# Substitutions in an antibody Fv designed against venom protein 59.1

The target is venom protein 59.1 from Lychas mucronatus.

Target sequence: EQECNCDKSCEPVKDCTFGTAMDKCGCCEVCAVGIGHFCGKFFNNAVCAEGLKCAKLGEGADGEALEICLRA

Starting Fv (heavy chain H: and light chain L:, each numbered sequentially): VH: QVQLQESGPGLVKPSQTLSLTCSFSGFSLSTTEDVLGWIRQPSGKGLEWLAHIPYKDLKGYNPSLKSRLTISKDTSKNQVSLKITSVTAADTAVYFCAHSQNYLMSFEYWGQGTLVTVSS VL: DIQMTQSTSSLSASVGDRVTITCRASQSINEKLNWYQQKPGKAVKLLIYYADNLESGVPSRFSGSGSGTDYTLTISSLQQEDFATYFCQQFNLNSSTFGQGTKLEIK

A model of the two together, with the target as the first chain:
């Protein structure tokens, strides 16, 4: 939880199909992913669109959490 | 635009291995979150999910059939295959491949299906 | 694992009726359920995903609802073209199960 540091400037976002969301640390705006899409640590830290949460549905063969965006 | 076409042997003898191929276009299992699934329907009966395969290597199999099923993909050919070993008459069905754009397994595109009959 | 029961295998109704088709899960599935329509000679059609979301191109007379173990598909005013068999489907990352189907016959 405290690897977060907002020292870097944010990359601009544009043409986000599912809108925007704040990244995991709340530092930068990023393109969000929609309902039913993979999210979280093992999927490039993808962040769910507004109204959704990144929910664990299972684990991969190596024990990694497999998460998708579902209703909050 | 998503298109799916099943191909299979038509007739298979008991105890043999049934091999099915789904050729697809309009998406890629190597660069997207698309999921392809196999569903079968015996004549006059309901739908039975068999297996699915997403871009990530997180395959799913029907637990009652898992020991007999293998799903695999060849992303360079845009094909997904299903093998069912040790077939019996109970495996006679129309076999569909179907596509979902996400991991809700909400299959919005289905092929026309291919009939496989298991008979000696 | 999870079993889906559509307790009514066949249902008859008239054009204009409100029709409800039910589906019960053997355990709570947290709304992870889709609904499909199958007509003879036609491709299977997705109607509702994630319990209550209407698929694009599906008429608004179709709706889904439910929570926990009990889910319903409702057709608010039945039309002649709604004669079909309807299936529910639960999903998770490593498995999926269809209900047995409910055949809707129009009087």
């Amino acid at each position: 939880e405290q690897e977060c540091n907002c020292d870097k400037s944010c990359e601009p976002v544009k043409d986000c199909t599912f809108g925007t969301a704040m990244d995991k640390c709340g530092c930068c705006e990023v393109c969000a992913v929609g309902i039913g899409h993979f999210c979280g640590k093992f999927f490039n830290n993808a962040v769910c669109a507004e109204g959704l949460k990144c929910a664990k549905l299972g684990e991969g063969a190596d024990g990694e959490a497999l998460e998708i965006c579902l209703r909050a | 635009q998503v298109q799916l076409q099943e191909s299979g042997p038509g007739l298979v003898k008991p105890s043999q291995t049934l091999s099915l191929t789904c050729s697809f276009s309009g998406f890629s299992l190597s660069t997207t979150e698309d999921v392809l699934g196999w569903i079968r329907q015996p004549s006059g009966k309901g739908l039975e999910w068999l297996a699915h395969i997403p871009y990530k290597d997180l395959k799913g199999y029907n637990p009652s059939l898992k020991s007999r099923l293998t799903i695999s993909k060849d992303t360079s050919k845009n094909q997904v295959s299903l093998k069912i070993t040790s077939v019996t008459a109970a495996d006679t069905a129309v076999y569909f491949c179907a596509h979902s754009q996400n991991y809700l397994m909400s299959f919005e595109y289905w092929g026309q299906g291919t009939l496989v009959t298991v008979s000696s | 694992d999870i079993q889906m029961t559509q307790s009514t295998s066949s249902l008859s109704a008239s054009v204009g009726d409100r029709v409800t088709i039910t589906c019960r899960a053997s355990q709570s599935i947290n709304e992870k359920l889709n609904w499909y329509q199958q007509k003879p000679g036609k491709a299977v059609k997705l109607l509702i995903y994630y319990a209550d979301n209407l698929e694009s191109g599906v008429p608004s007379r179709f709706s889904g609802s439910g929570s926990g173990t009990d889910y319903t598909l409702t057709i608010s005013s039945l039309q002649q073209e709604d004669f079909a068999t309807y299936f529910c489907q639960q999903f998770n990352l490593n498995s999926s199960t269809f209900g047995q189907g409910t055949k809707l016959e129009i009087k």

All structures and binding effects are computed predictions, not experimental measurements.

## Trial 1

The substitution is L:aspartate 52 to tyrosine, in CDR-L2, where the aspartate forms a salt bridge with target Arg71. Here the change raises predicted binding, and the variant becomes the baseline. L:Tyr52 packs against the same arginine. Because L:Glu31 already pairs with that residue, a neutral neighbour may suit it better than another acid.

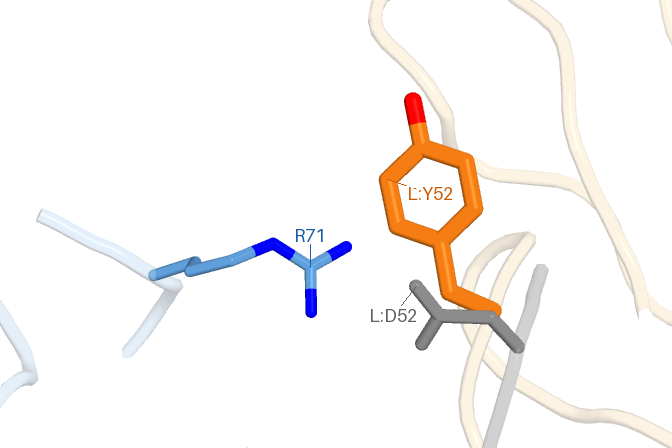
L:aspartate 52 (gray) to tyrosine (orange), with target Arg71 (blue). Dashes in these pictures mark polar contacts in a single prediction; the text follows the consensus of the predictions, so the two can differ.

## Trial 2

H:leucine 58 to isoleucine alters a CDR-H2 residue that rests on target Leu66. Modelled binding remains comparable, and the baseline stands. H:Ile58 keeps the contact, suggesting that either branched shape suits this hydrophobic spot.

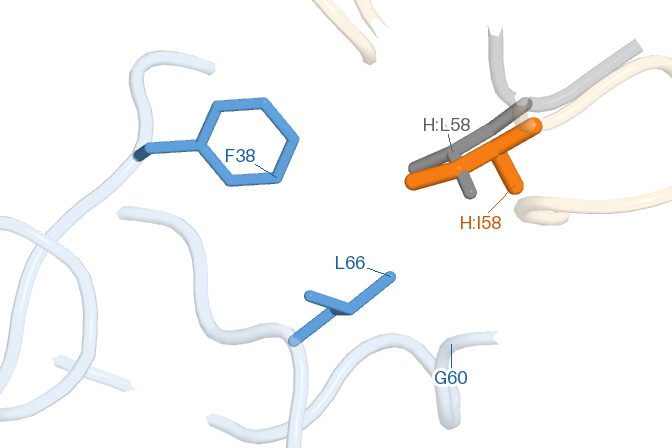
H:leucine 58 to isoleucine, with target Phe38, Gly60 and Leu66.

## Trial 3

L:glutamate 31 to aspartate shortens the CDR-L1 side chain that forms a salt bridge with target Arg71. The resulting sequence is predicted to bind more loosely and is set aside. The bridge survives, but H:Glu33 loses a hydrogen bond to the backbone of target Phe38, and H:Asn102 leaves target His37. These losses may outweigh new salt bridges from H:Lys56 to target Asp62 and Glu64.

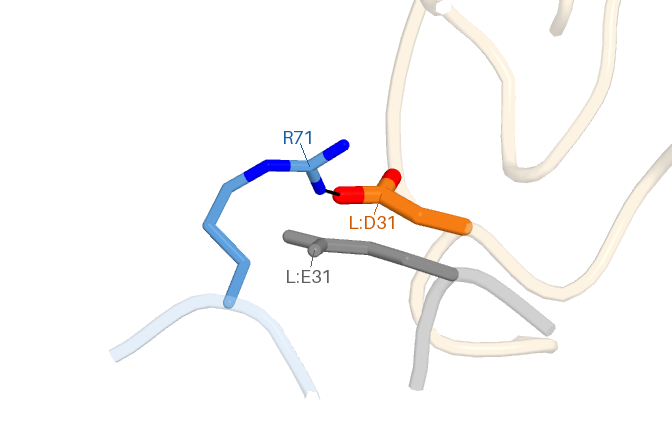
L:glutamate 31 to aspartate, with target Arg71.

## Trial 4

H:tyrosine 103 to tryptophan enlarges a CDR-H3 residue that lies against target Phe38 and shares a backbone-to-backbone hydrogen bond with target Gly36. The variant is expected to bind about as strongly as the baseline and is not kept. H:Trp103 retains both interactions and reaches target Leu57 and Ile68. However, L:Tyr50 loses target Leu70 and L:Leu93 loses target Leu66, so gains and losses may cancel.

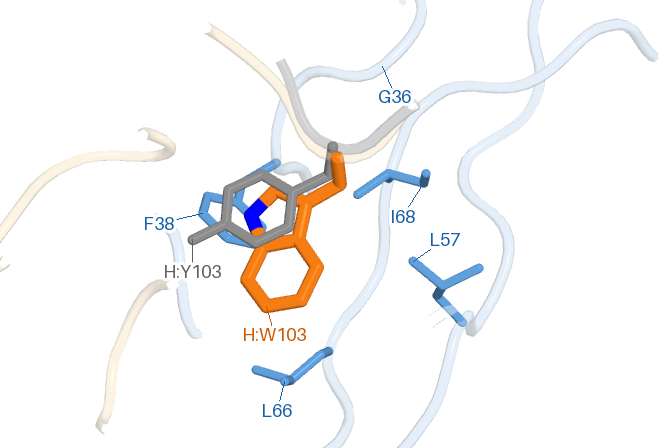
H:tyrosine 103 to tryptophan, with target Gly36, Phe38, Leu57, Leu66 and Ile68.

## Trial 5

This trial combines H:glutamate 33 to tyrosine, in CDR-H1, with H:asparagine 102 to serine, in CDR-H3. The glutamate contacts target His37 and Phe38, hydrogen bonding to the former and to the backbone of the latter. The asparagine touches target Gly36 and His37.

Here the pair slightly raises predicted binding, and both substitutions enter the baseline. H:Tyr33 lies against target His37, H:Ser102 meets target Gly36, and H:Gln101 gains a backbone hydrogen bond to target His37. That bond may help offset those lost, but neither substitution can be credited alone.

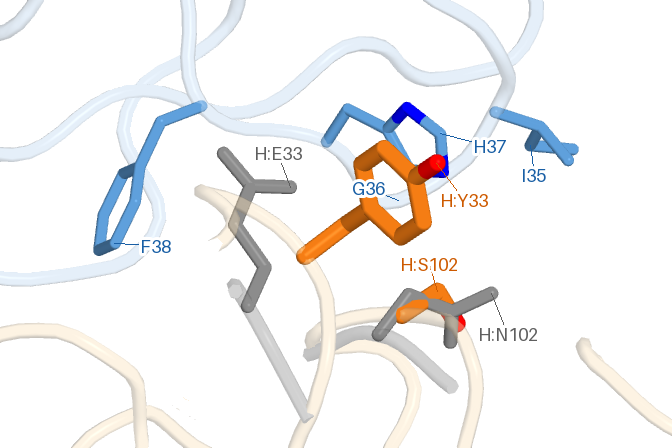
H:glutamate 33 to tyrosine and H:asparagine 102 to serine, with target Ile35, Gly36, His37 and Phe38.

## Trial 6

H:tyrosine 33 to histidine replaces the ring resting on target His37. Computed binding improves, and the histidine is carried forward. H:His33 keeps that contact and adds target Val33 and Phe43. The smaller ring probably fits more closely among these loop residues.

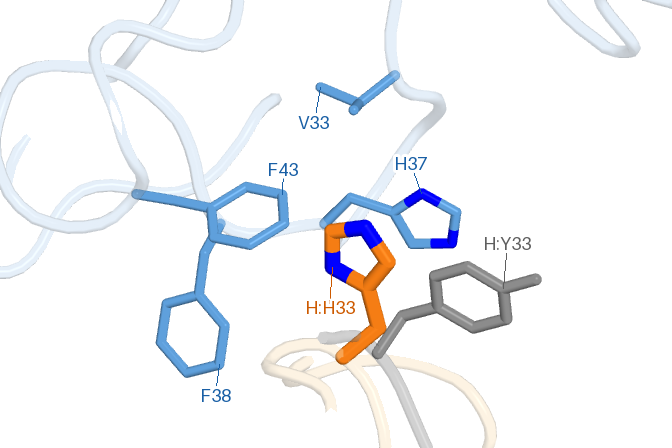
H:tyrosine 33 to histidine, with target Val33, His37, Phe38 and Phe43.

## Trial 7

L:glutamate 31 to aspartate, at the salt bridge with target Arg71, now appears alongside the altered heavy chain. This sequence is predicted to bind with essentially unchanged tightness, and the glutamate stays. The bridge persists, while L:Asn53 loses a hydrogen bond to the arginine and H:Pro54 gains contact with target Phe38. The contrast with trial 3 suggests that the earlier penalty depends on the heavy-chain residues since replaced.

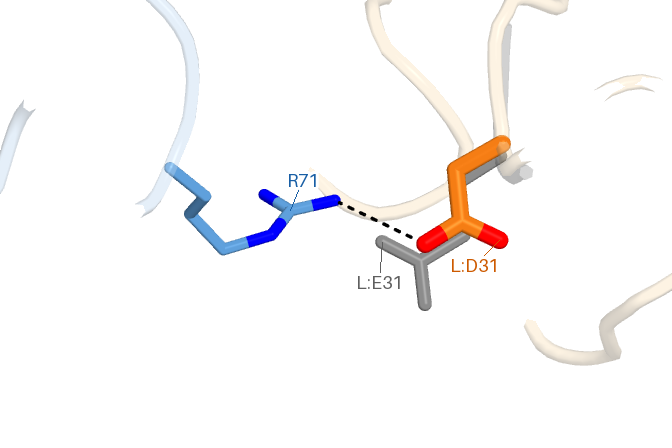
L:glutamate 31 to aspartate, with target Arg71.

## Trial 8

H:threonine 32 to serine removes a methyl group from a CDR-H1 residue that only grazes target Phe38. In the model, the variant binds about as strongly as the baseline, which is retained. H:Ser32 has no consistent contact with the target, so the threonine's marginal contact probably contributes little.

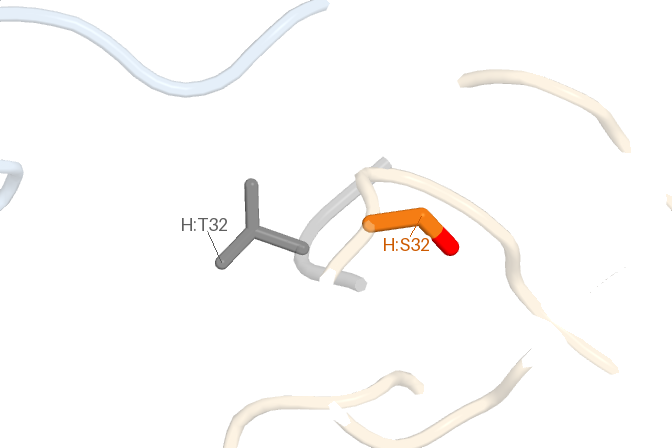
H:threonine 32 to serine, with the previous binder superimposed on the new pose.

## Trial 9

H:serine 102 to lysine places a long, positively charged side chain where serine sits against target Gly36. Here the substitution sharply lowers predicted binding and is discarded. The pose shifts, and H:Lys102 only brushes target Gly36 and His37. H:Tyr103 loses its backbone bond to target Gly36 and its contact with target Phe38, while H:His33 leaves target His37. The charge may be hard to accommodate so close to the target loop.

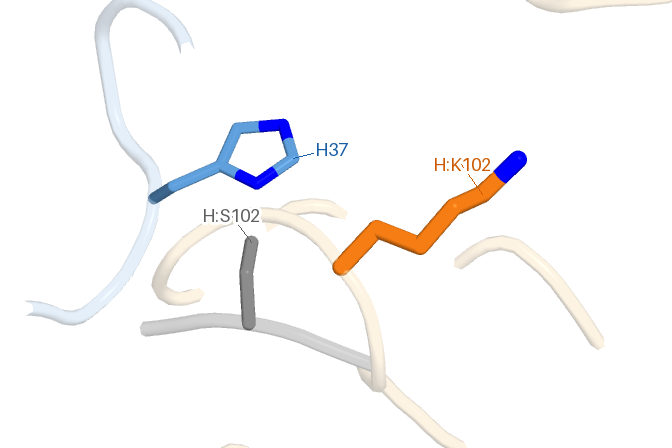
H:serine 102 to lysine, with target His37 and the previous binder superimposed on the new pose.

## Trial 10

L:tyrosine 52 to glutamine exchanges the ring lying against target Arg71 for a neutral amide. Predicted binding remains comparable, and the baseline keeps tyrosine. L:Gln52 also packs against the arginine. The gain in trial 1 therefore seems to reflect replacing aspartate with a longer, neutral side chain, whether aromatic or not.

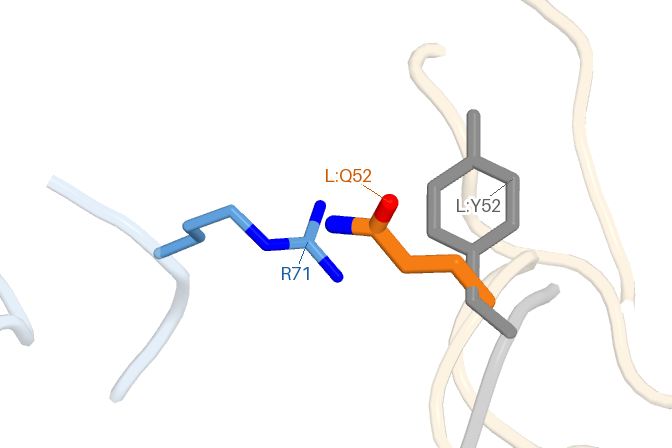
L:tyrosine 52 to glutamine, with target Arg71.

## Trial 11

H:serine 102 to methionine lengthens the side chain that meets target Gly36. The sequence containing methionine is computed to bind about as tightly as before and is not adopted. H:Met102 touches target Gly36 and Ile35, while H:Leu104 loses its own contact with that isoleucine, perhaps an even exchange. Length alone is thus unlikely to explain the lysine result.

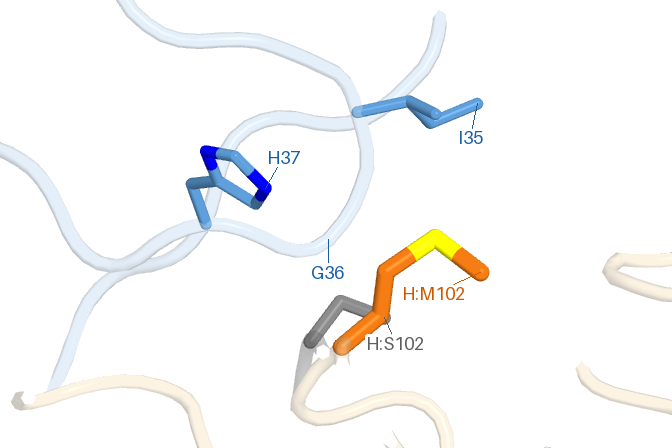
H:serine 102 to methionine, with target Ile35, Gly36 and His37.

## Trial 12

H:serine 102 to tryptophan introduces an indole ring at the same contact with target Gly36. The variant is predicted to bind far less strongly than the baseline and is rejected. No reliable pose emerges, so contacts cannot explain the loss. Plausibly, a broad, rigid ring cannot fit where a flexible methionine can.

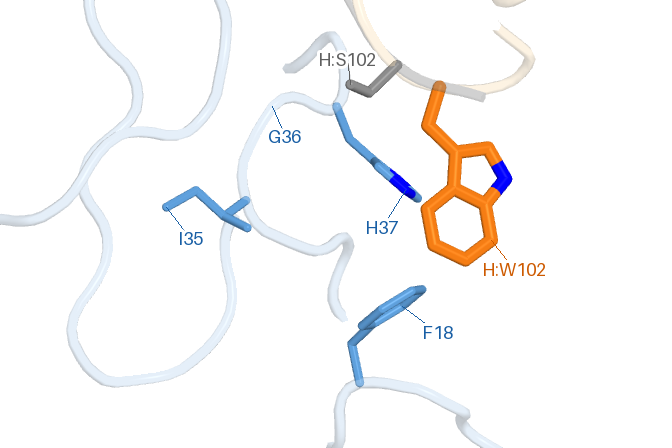
H:serine 102 to tryptophan, with target Phe18, Ile35, Gly36 and His37.

## Trial 13

H:threonine 32 to isoleucine makes the residue that skims target Phe38 more hydrophobic. Modelled binding remains comparable, and threonine is retained. H:Ile32 packs against target Phe38 and Phe43, but H:Tyr103 loses target Leu57 and Ile68, and L:Leu93 loses target Leu66. Packing gained on the target's loops may be offset on its strands.

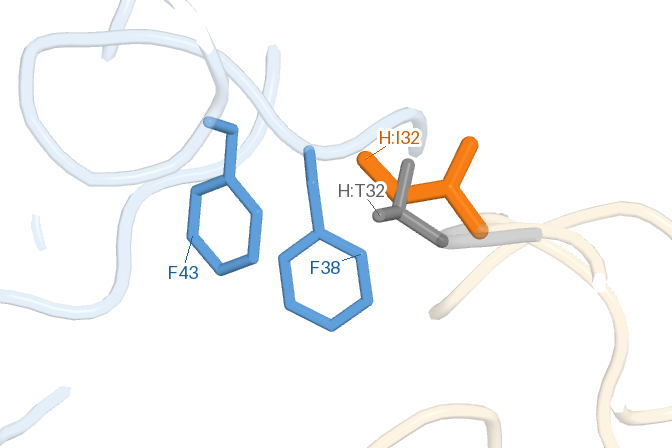
H:threonine 32 to isoleucine, with target Phe38 and Phe43.

## Trial 14

H:serine 102 to asparagine restores the starting residue at the contact with target Gly36. This sequence is expected to bind with similar tightness, and serine stays. H:Asn102 touches the same glycine, although H:Tyr103 and L:Leu93 lose some strand contacts. With H:His33 present, serine has no evident advantage over asparagine.

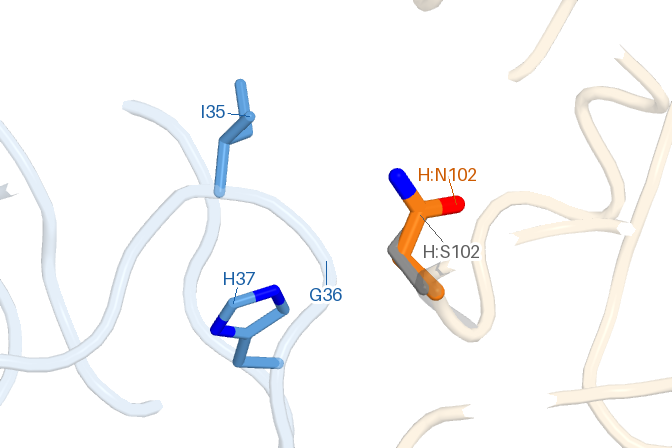
H:serine 102 to asparagine, with target Ile35, Gly36 and His37.

## Trial 15

H:threonine 32 to serine is combined with L:glutamate 31 to aspartate, altering a glancing contact with target Phe38 and the salt bridge with target Arg71. Here the pair keeps predicted binding steady, and the baseline is unchanged. H:Ser32 has no stable target contact, and L:Asp31 maintains the bridge. Both appear to be tolerated together much as they are separately in trials 7 and 8.

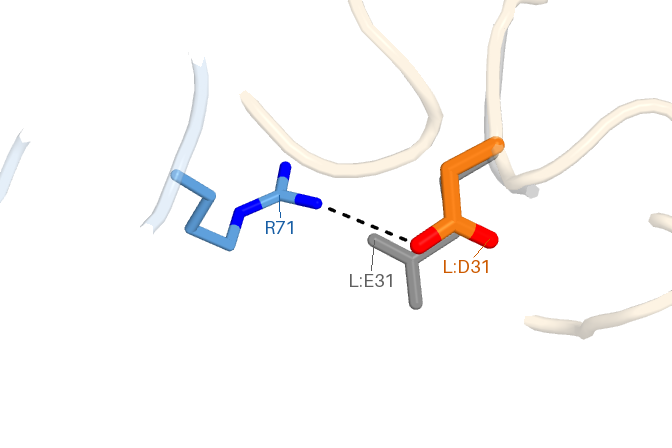
L:glutamate 31 to aspartate, with target Arg71.

## Final design and target preferences

The best design comes from trial 6 and carries L:aspartate 52 to tyrosine, H:glutamate 33 to histidine and H:asparagine 102 to serine. It is predicted to bind far better than the starting Fv, with moderate confidence in the modelled interface.

Final Fv: VH: QVQLQESGPGLVKPSQTLSLTCSFSGFSLSTTHDVLGWIRQPSGKGLEWLAHIPYKDLKGYNPSLKSRLTISKDTSKNQVSLKITSVTAADTAVYFCAHSQSYLMSFEYWGQGTLVTVSS VL: DIQMTQSTSSLSASVGDRVTITCRASQSINEKLNWYQQKPGKAVKLLIYYAYNLESGVPSRFSGSGSGTDYTLTISSLQQEDFATYFCQQFNLNSSTFGQGTKLEIK

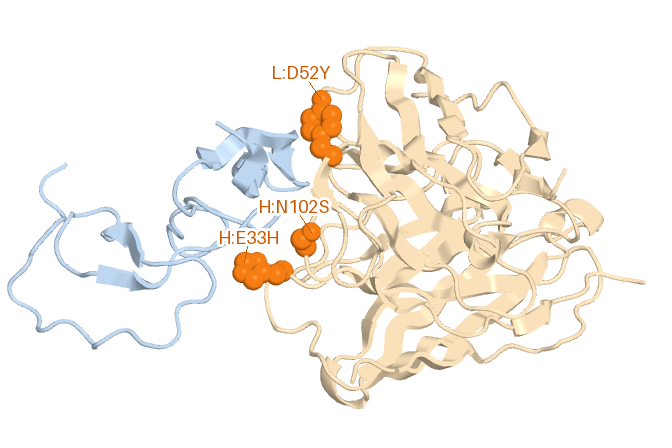
The final complex, with the target in pale blue, the binder in pale orange and side chains that differ from the start as orange spheres.

Along the target loop from Ile35 to Phe38, the predictions favor a close approach by CDR-H3, with H:Tyr103 bonded to the backbone of target Gly36 and H:Leu104 packed alongside. Histidine is the best residue tried at H:33, where it reaches target Val33, His37 and Phe43. H:102 accepts neutral side chains that are small or flexible: serine, asparagine or methionine.

On the target's strands, Leu57, Leu66, Ile68 and Leu70 are covered by the aliphatic and aromatic side chains of H:Leu58, H:Tyr103, L:Tyr50 and L:Leu93. Around target Arg71, the predictions favor neutral tyrosine or glutamine at L:52, alongside a salt bridge from L:31, where glutamate is the safer acid across backgrounds.

The predictions argue against aspartate at L:52 and, most strongly, against lysine or tryptophan at H:102. Extra hydrophobic bulk at H:32 or H:103 brings no predicted gain, apparently because it trades existing contacts for new ones.